An arginine on a helix of the target, a phage tail assembly protein from Caulobacteraceae, marked one side of the binding site, where it met aliphatic, aromatic and charged side chains of a 94-residue minibinder. Every structure and outcome described here reflects how a predictive model saw the interface, and none was measured in a laboratory.

Target sequence: MTDTVFTTVEFEEGFKRGDETITKVQLRRPMAGELRGLSTMDVIRQEYAAIEKLTPRISMPALTIADVANLSAPDFLELGNAIADFFMSRQSREKAGL

Starting binder sequence: SPFDDPEDAGNYTEEDKEELIARIREVIEELKELRRKSTDPRLNRRIRNAIMQLKILAFIVFIEGLSSLARYYRKYRALKAVAEALVAEFEAQQ

Folding the sequences together gives this model.
């Protein structure tokens, strides 16, 4: 697996934007600027506040804090899994036996 | 096992860390096998997400110090219970 710059998250329920329900968003790999004020370990652990703050900075279309708060639990898990995946390198996965 | 005995809490070793990672990998492999058997798209999505959560946990355990190991064992137990529920759901569909 090569390092991923973008990934698509598909939500089961999604979120509303106007009259539209959006079920697919693209995330770009976070750069140092997007991680300002965040603990990388809090992001990897999927701490709610870390995911809530990071998601608007890297999502296309950009989710608001309210959009994140209104995701279903399974959709929040999809989002958090995709974000955490950016932080697991192939070498680190191999060392952990993943 | 030091994970199951309160008197051993806080005295984890590198061997205990390796044991937890090995237990996590066992559940991952069981879920991969379940995914190969299942044709239900909703079940398969839940299996995939459980596998990713276990991989993230193994990664965290690998890079973290020993003092947090009890917290990660509790998370492992929760994810193992999720995996057991997915197996049970698959078996109920047969």

The starting binder laid its second helix across the site, with further contacts from the first and third helices and a loop. Each mutant was compared with the parent, meaning the best design at that point, and a swap was carried forward only if it improved on that parent. Swaps always refer to binder residues.

The first mutant, p.Ile60Thr, altered a second-helix isoleucine that rested against Met41, Ile44 and Arg45 of the target. Under this swap, the predicted affinity moved sharply downward. The threonine only grazed Met41 and Arg45, while binder Lys55 left target Leu98 and lay near the like-charged target Arg93. A smaller, more polar side chain probably could not cover the nonpolar surface that isoleucine had buried.

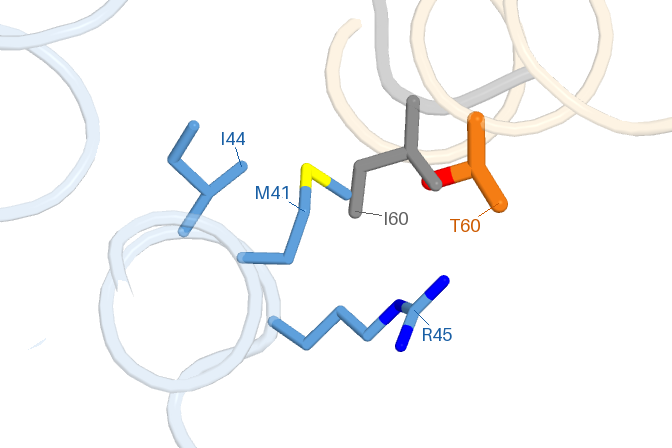
The p.Ile60Thr swap, with the old side chain in gray, the new one in orange, and target residues Met41, Ile44 and Arg45 in blue. Here and below, any dashes link polar atoms that lie close in one sampled model; only those that persist from model to model count as bonds in the text.

The p.Arg48Glu swap reversed the charge of a second-helix residue that formed a salt bridge with target Glu78. Engineered into the parent, it loosened the modelled binding. Glu48 made no lasting contact with the target, and placing a carboxylate near that of Glu78 may have introduced repulsion.

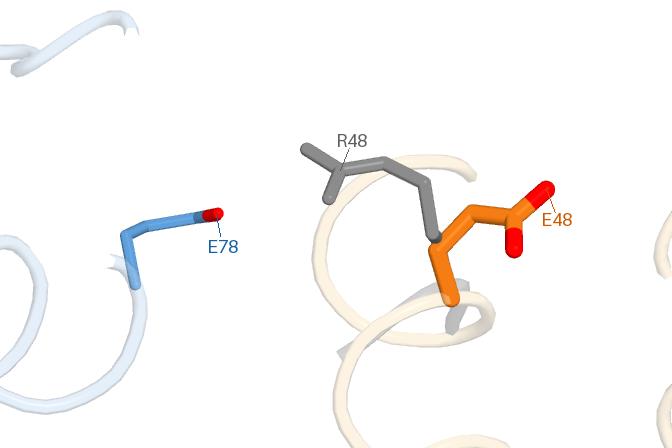
The p.Arg48Glu swap beside target Glu78.

In p.Arg48His, the same arginine, paired with target Glu78, gave way to a shorter and largely uncharged side chain. The prediction classed this mutant as affinity-neutral. His48 had no steady partner, and binder Arg45 no longer packed against Glu78. The salt bridge from position 48 therefore appeared dispensable, suggesting that the cost of glutamate had come mainly from its negative charge.

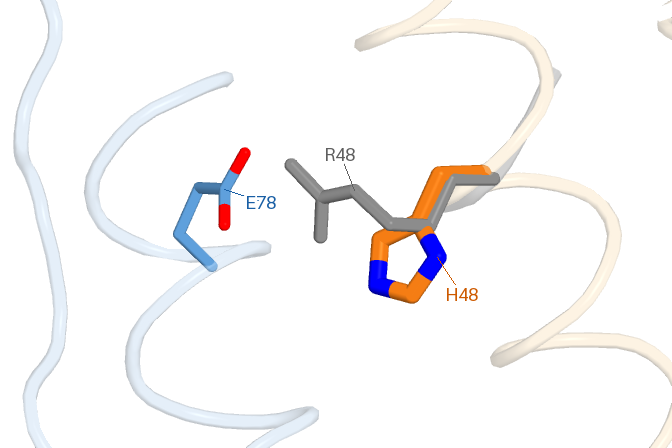
The p.Arg48His swap beside target Glu78.

Further along the second helix, p.Phe59Arg replaced an aromatic ring lodged among Ile44, Met88 and Ser92 of the target. With this swap, the computed affinity fell steeply. The binder could not be placed on the target with confidence, so no new contacts could be assigned. A plausible cause was the cost of burying a charged guanidinium group in a mostly nonpolar recess.

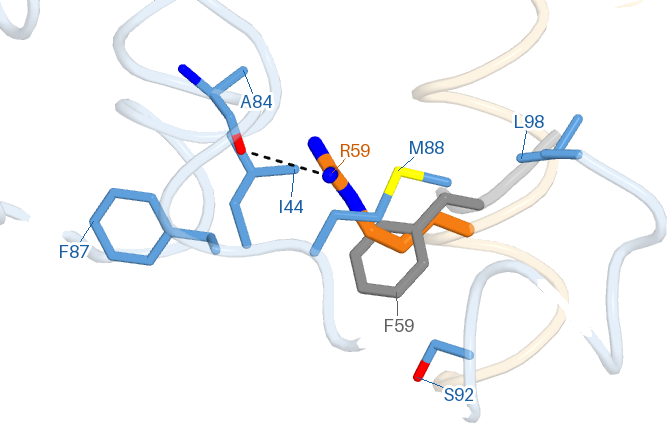
The p.Phe59Arg swap with target Ile44, Ala84, Phe87, Met88, Ser92 and Leu98.

The p.Ile56Leu mutant moved a side-chain branch in the middle of the second helix, where isoleucine touched target Asn81, Ala84 and Met88. Introduced into the parent, the swap was predicted to weaken binding. Leucine kept the contacts with Ala84 and Met88 but lost the one with Asn81. Because the two isomers are alike in size and hydrophobicity, the result suggested that this part of the target was sensitive to shape.

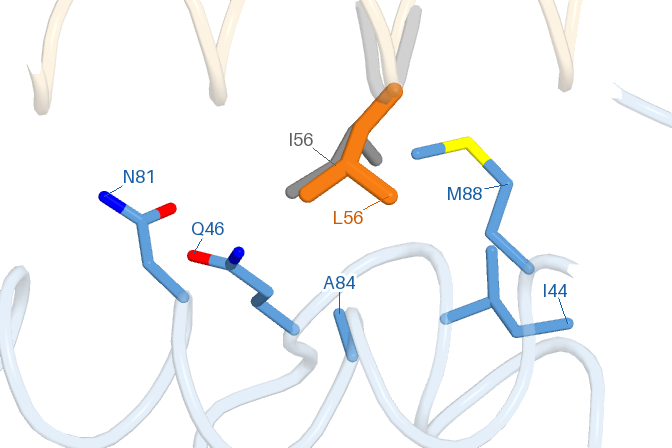
The p.Ile56Leu swap with target Ile44, Gln46, Asn81, Ala84 and Met88.

At the same position, p.Ile56Tyr put a phenolic ring where isoleucine had met target Asn81, Ala84 and Met88. This mutant was classed as strongly affinity-reducing in the prediction. No reliable bound arrangement emerged. The ring was probably too bulky for the space between the binder helix and the target, although there were no dependable contacts to confirm this.

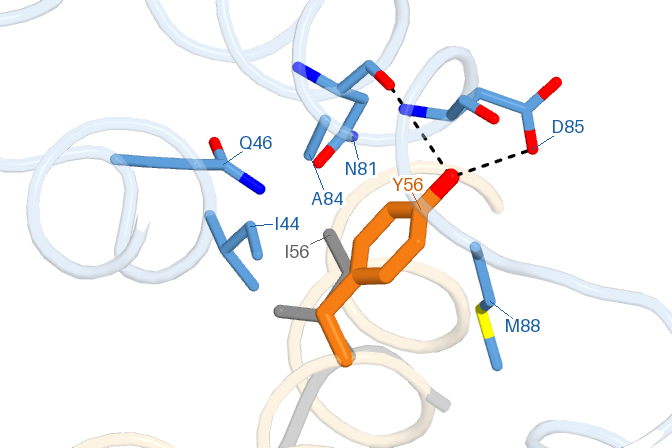
The p.Ile56Tyr swap with target Ile44, Gln46, Asn81, Ala84, Asp85 and Met88.

The neighbouring swap, p.Lys55Glu, changed a second-helix lysine that leaned on target Leu98. Under it, the expected affinity stayed about level. Glu55 retained the Leu98 contact and added a salt bridge to target Arg93. The new ion pair may have been too exposed to bring a net gain, since water competes effectively for charges at the edge of an interface.

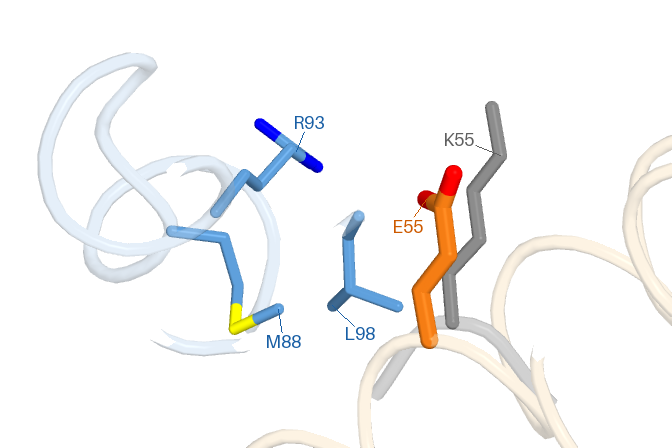
The p.Lys55Glu swap with target Met88, Arg93 and Leu98.

In the loop after the second helix, p.Glu64Asp shortened a residue that lay against target Met41 and formed a salt bridge with target Arg45. Built into the parent, the swap preserved the predicted binding. Aspartate kept the salt bridge but gave up Met41, and binder Lys55 lost touch with target Leu98. Neither packing contact seemed to contribute much while the charge pair remained.

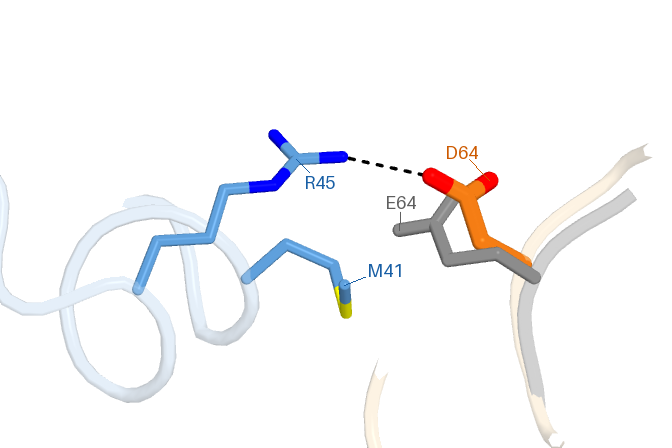
The p.Glu64Asp swap with target Met41 and Arg45.

The p.Asn49Ile swap, made in the still unchanged starting design, replaced a second-helix asparagine that touched target Leu77 and hydrogen-bonded to target Glu78. The computed classification was strongly affinity-enhancing, and this mutant became the parent. Ile49 packed against both Leu77 and Glu78, and its backbone formed a hydrogen bond with target Asn81. Binder Arg45 gained a salt bridge to target Asp75 and lost its hydrogen bond to the backbone of target Glu10, while binder Gln53 ceased to touch Leu77. The gain probably arose because Leu77 and the aliphatic stem of Glu78 offered a surface better matched by a hydrocarbon than by an amide, though the neighbouring rearrangements may also have helped.

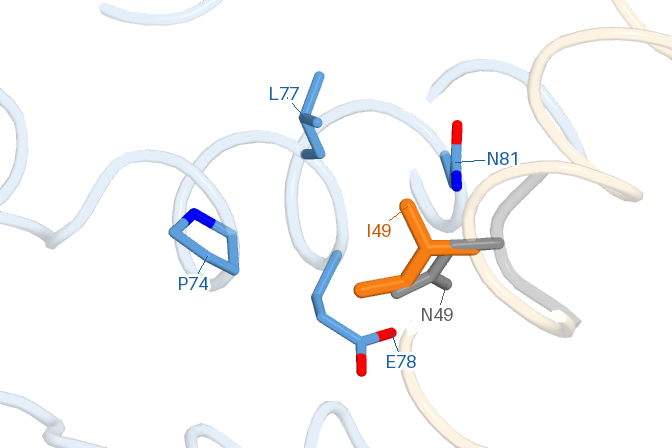
The p.Asn49Ile swap with target Pro74, Leu77, Glu78 and Asn81.

On the Ile49 background, p.Met52Lys placed a positive charge where a second-helix methionine lay across target Asn81 and Asp85. Under this swap, the modelled affinity moved downward. Lysine still touched Asn81 and formed a salt bridge with Asp85, but the backbone hydrogen bond from binder Ile49 to Asn81 disappeared. The ion pair apparently did not repay the loss of that bond and of methionine's packing on Asp85.

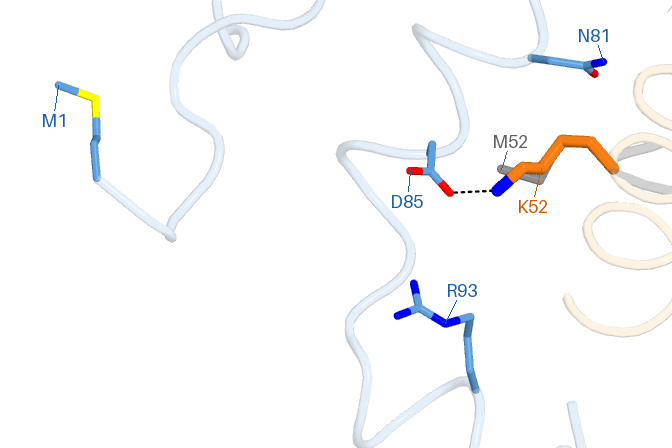
The p.Met52Lys swap with target Met1, Asn81, Asp85 and Arg93.

The p.Ile56Met mutant substituted a longer, unbranched chain for the isoleucine, which in this parent contacted target Asn81 and Ala84. Once in the parent, the swap greatly loosened the predicted binding. Methionine reached target Ala84, Asp85 and Met88 but not Asn81. Elsewhere, binder Arg45 and Ile49 picked up contacts with target Glu12 and Pro74, respectively, and binder Arg25 lost its contact with target Gly97. Taken with leucine and tyrosine, the result implied that the compact, beta-branched shape of isoleucine mattered more here than greater reach.

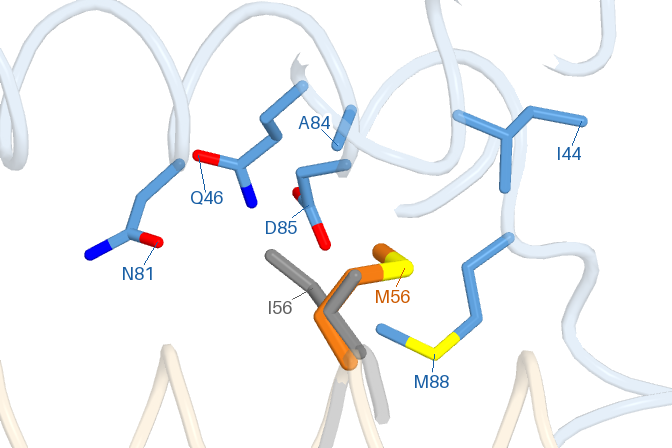
The p.Ile56Met swap with target Ile44, Gln46, Asn81, Ala84, Asp85 and Met88.

On the third helix, p.Tyr72Asp replaced a tyrosine that hydrogen-bonded to target Arg45. This mutant was predicted to be affinity-enhancing and became the parent, now carrying both Ile49 and Asp72. The aspartate formed a salt bridge with target Arg45, and binder Arg71 came to pack against that same arginine. A negative charge probably complemented the target's guanidinium better than a hydroxyl had, and it may also have eased repulsion between the adjacent arginines.

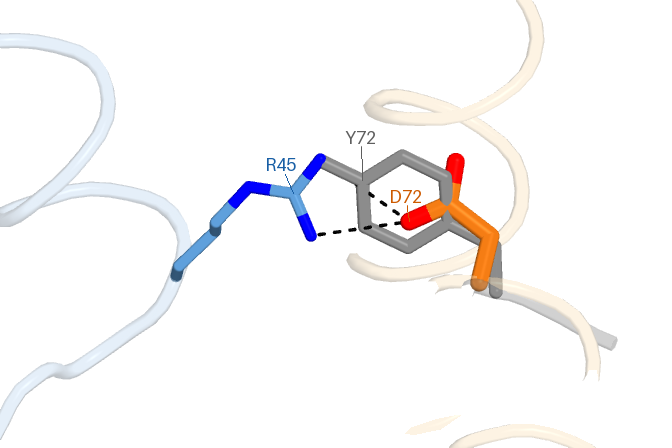
The p.Tyr72Asp swap beside target Arg45.

With Asp72 in place, p.Ile49Asn restored the original residue where isoleucine now touched target Pro74, Leu77 and Glu78 and made a backbone hydrogen bond to target Asn81. Under the reversion, the computed affinity declined, so Ile49 was retained. Asparagine touched Leu77 and hydrogen-bonded to Glu78 and Asn81, and binder Gln53 regained its contact with Leu77. Binder Arg45 returned to the backbone of target Glu10, giving up its salt bridges to target Glu12 and Asp75. This supported the inference that nonpolar packing at position 49, with the accompanying placement of binder Arg45, outweighed the hydrogen bonds available to an amide.

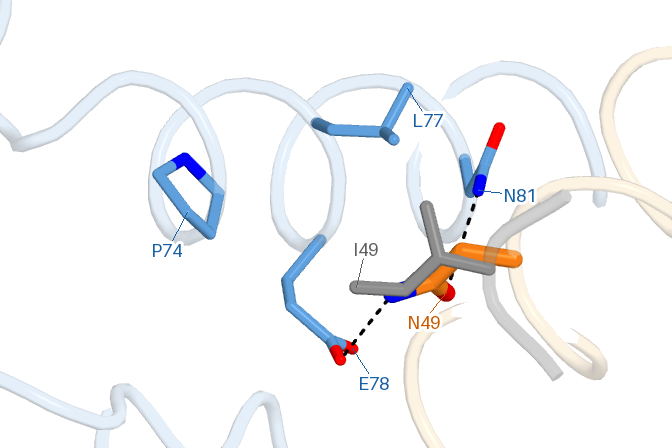
The p.Ile49Asn swap with target Pro74, Leu77, Glu78 and Asn81.

Near the end of the second helix, p.Phe62Tyr added a hydroxyl to a ring that rested on target Lys95 and Ala96. Engineered into the parent, it left the modelled binding essentially as it was. Tyrosine touched the same residues, and its hydroxyl presumably stayed in solvent, where it neither helped nor interfered.

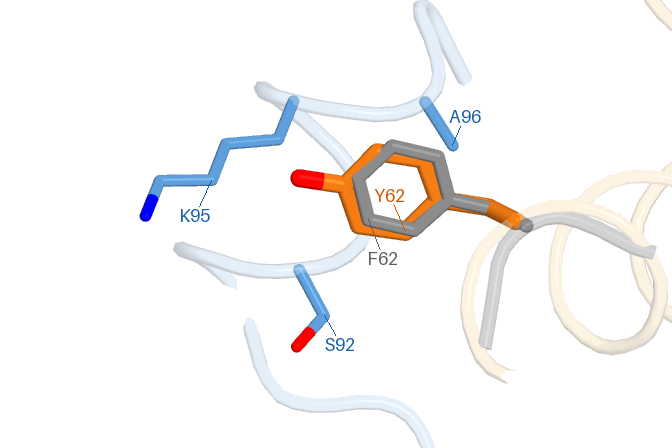
The p.Phe62Tyr swap with target Ser92, Lys95 and Ala96.

The p.Ile63Met swap changed the adjacent isoleucine, which touched target Met41. The predicted class of this mutant was affinity-neutral. Methionine made no persistent contact with the target, suggesting that position 63 contributed little, perhaps because binder Ile60 and Glu64 also covered Met41.

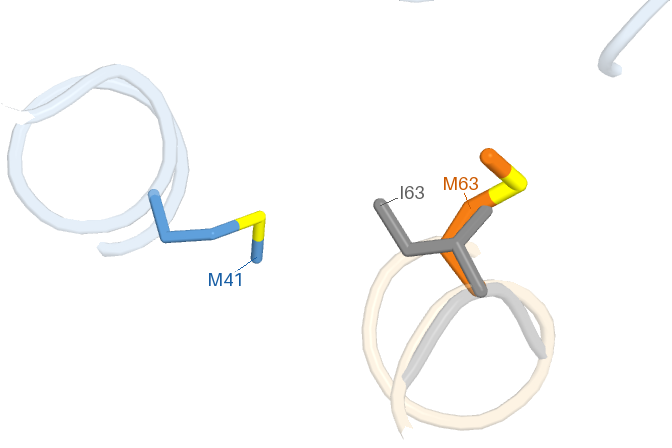
The p.Ile63Met swap beside target Met41.

In p.Phe62Leu, an aliphatic side chain replaced the ring that lay on target Lys95 and Ala96. Under this swap, the predicted affinity did not move appreciably. Leucine touched target Ser92 and Lys95, while Ile21 of the binder's first helix came into contact with Ala96. Together with the tyrosine mutant, this suggested a permissive position that did not require an aromatic ring.

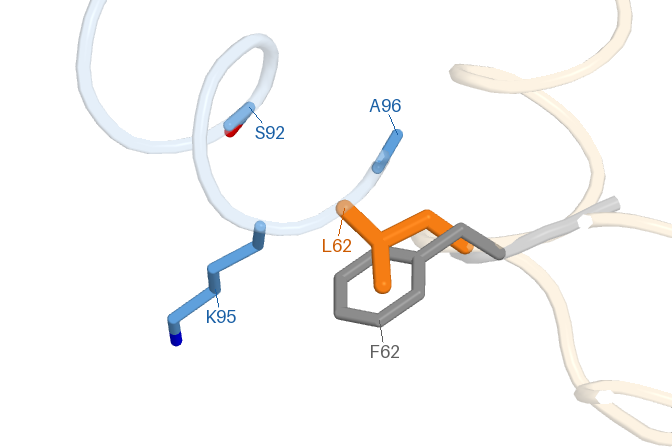
The p.Phe62Leu swap with target Ser92, Lys95 and Ala96.

The best design overall carried p.Asn49Ile and p.Tyr72Asp. It was predicted to bind far better than the starting design, and its interface was modelled with confidence.

Final binder sequence: SPFDDPEDAGNYTEEDKEELIARIREVIEELKELRRKSTDPRLNRRIRIAIMQLKILAFIVFIEGLSSLARDYRKYRALKAVAEALVAEFEAQQ

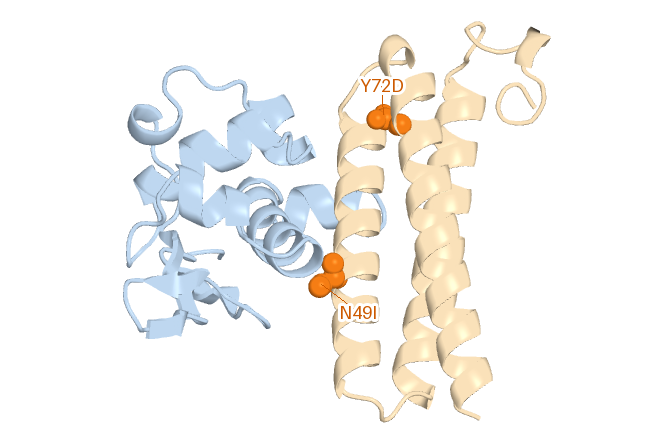
The whole final complex, with the target in pale blue, the binder in pale orange, and the side chains that differ from the start as orange spheres.

Overall, the predictions favored a binder whose second helix presented a closely fitted nonpolar face. That face comprised isoleucine at position 49 against target Pro74, Leu77 and Glu78, methionine at 52 across target Asn81 and Asp85, isoleucine at 56 against target Asn81 and Ala84, phenylalanine at 59 among target Ile44, Met88 and Ser92, and isoleucine at 60 against target Met41, Ile44 and Arg45. They disfavored the polar or charged alternatives tried at 49, 52, 59 and 60, and at 56 even leucine and methionine were poorer than isoleucine.

Around this face, the predictions favored acidic side chains near target Arg45, with aspartate at binder position 72 and either glutamate or aspartate at 64. Binder Arg42, Arg45 and Arg48 faced the acidic patch formed by target Glu12, Asp75 and Glu78; only position 48 was varied, and it accepted histidine. Binder positions 55, 62 and 63 tolerated the swaps tried without benefiting from them. The changes to avoid, on these predictions, were a negative charge beside target Glu78, a different shape at binder position 56, and any trade of central nonpolar packing for a hydrogen bond or salt bridge.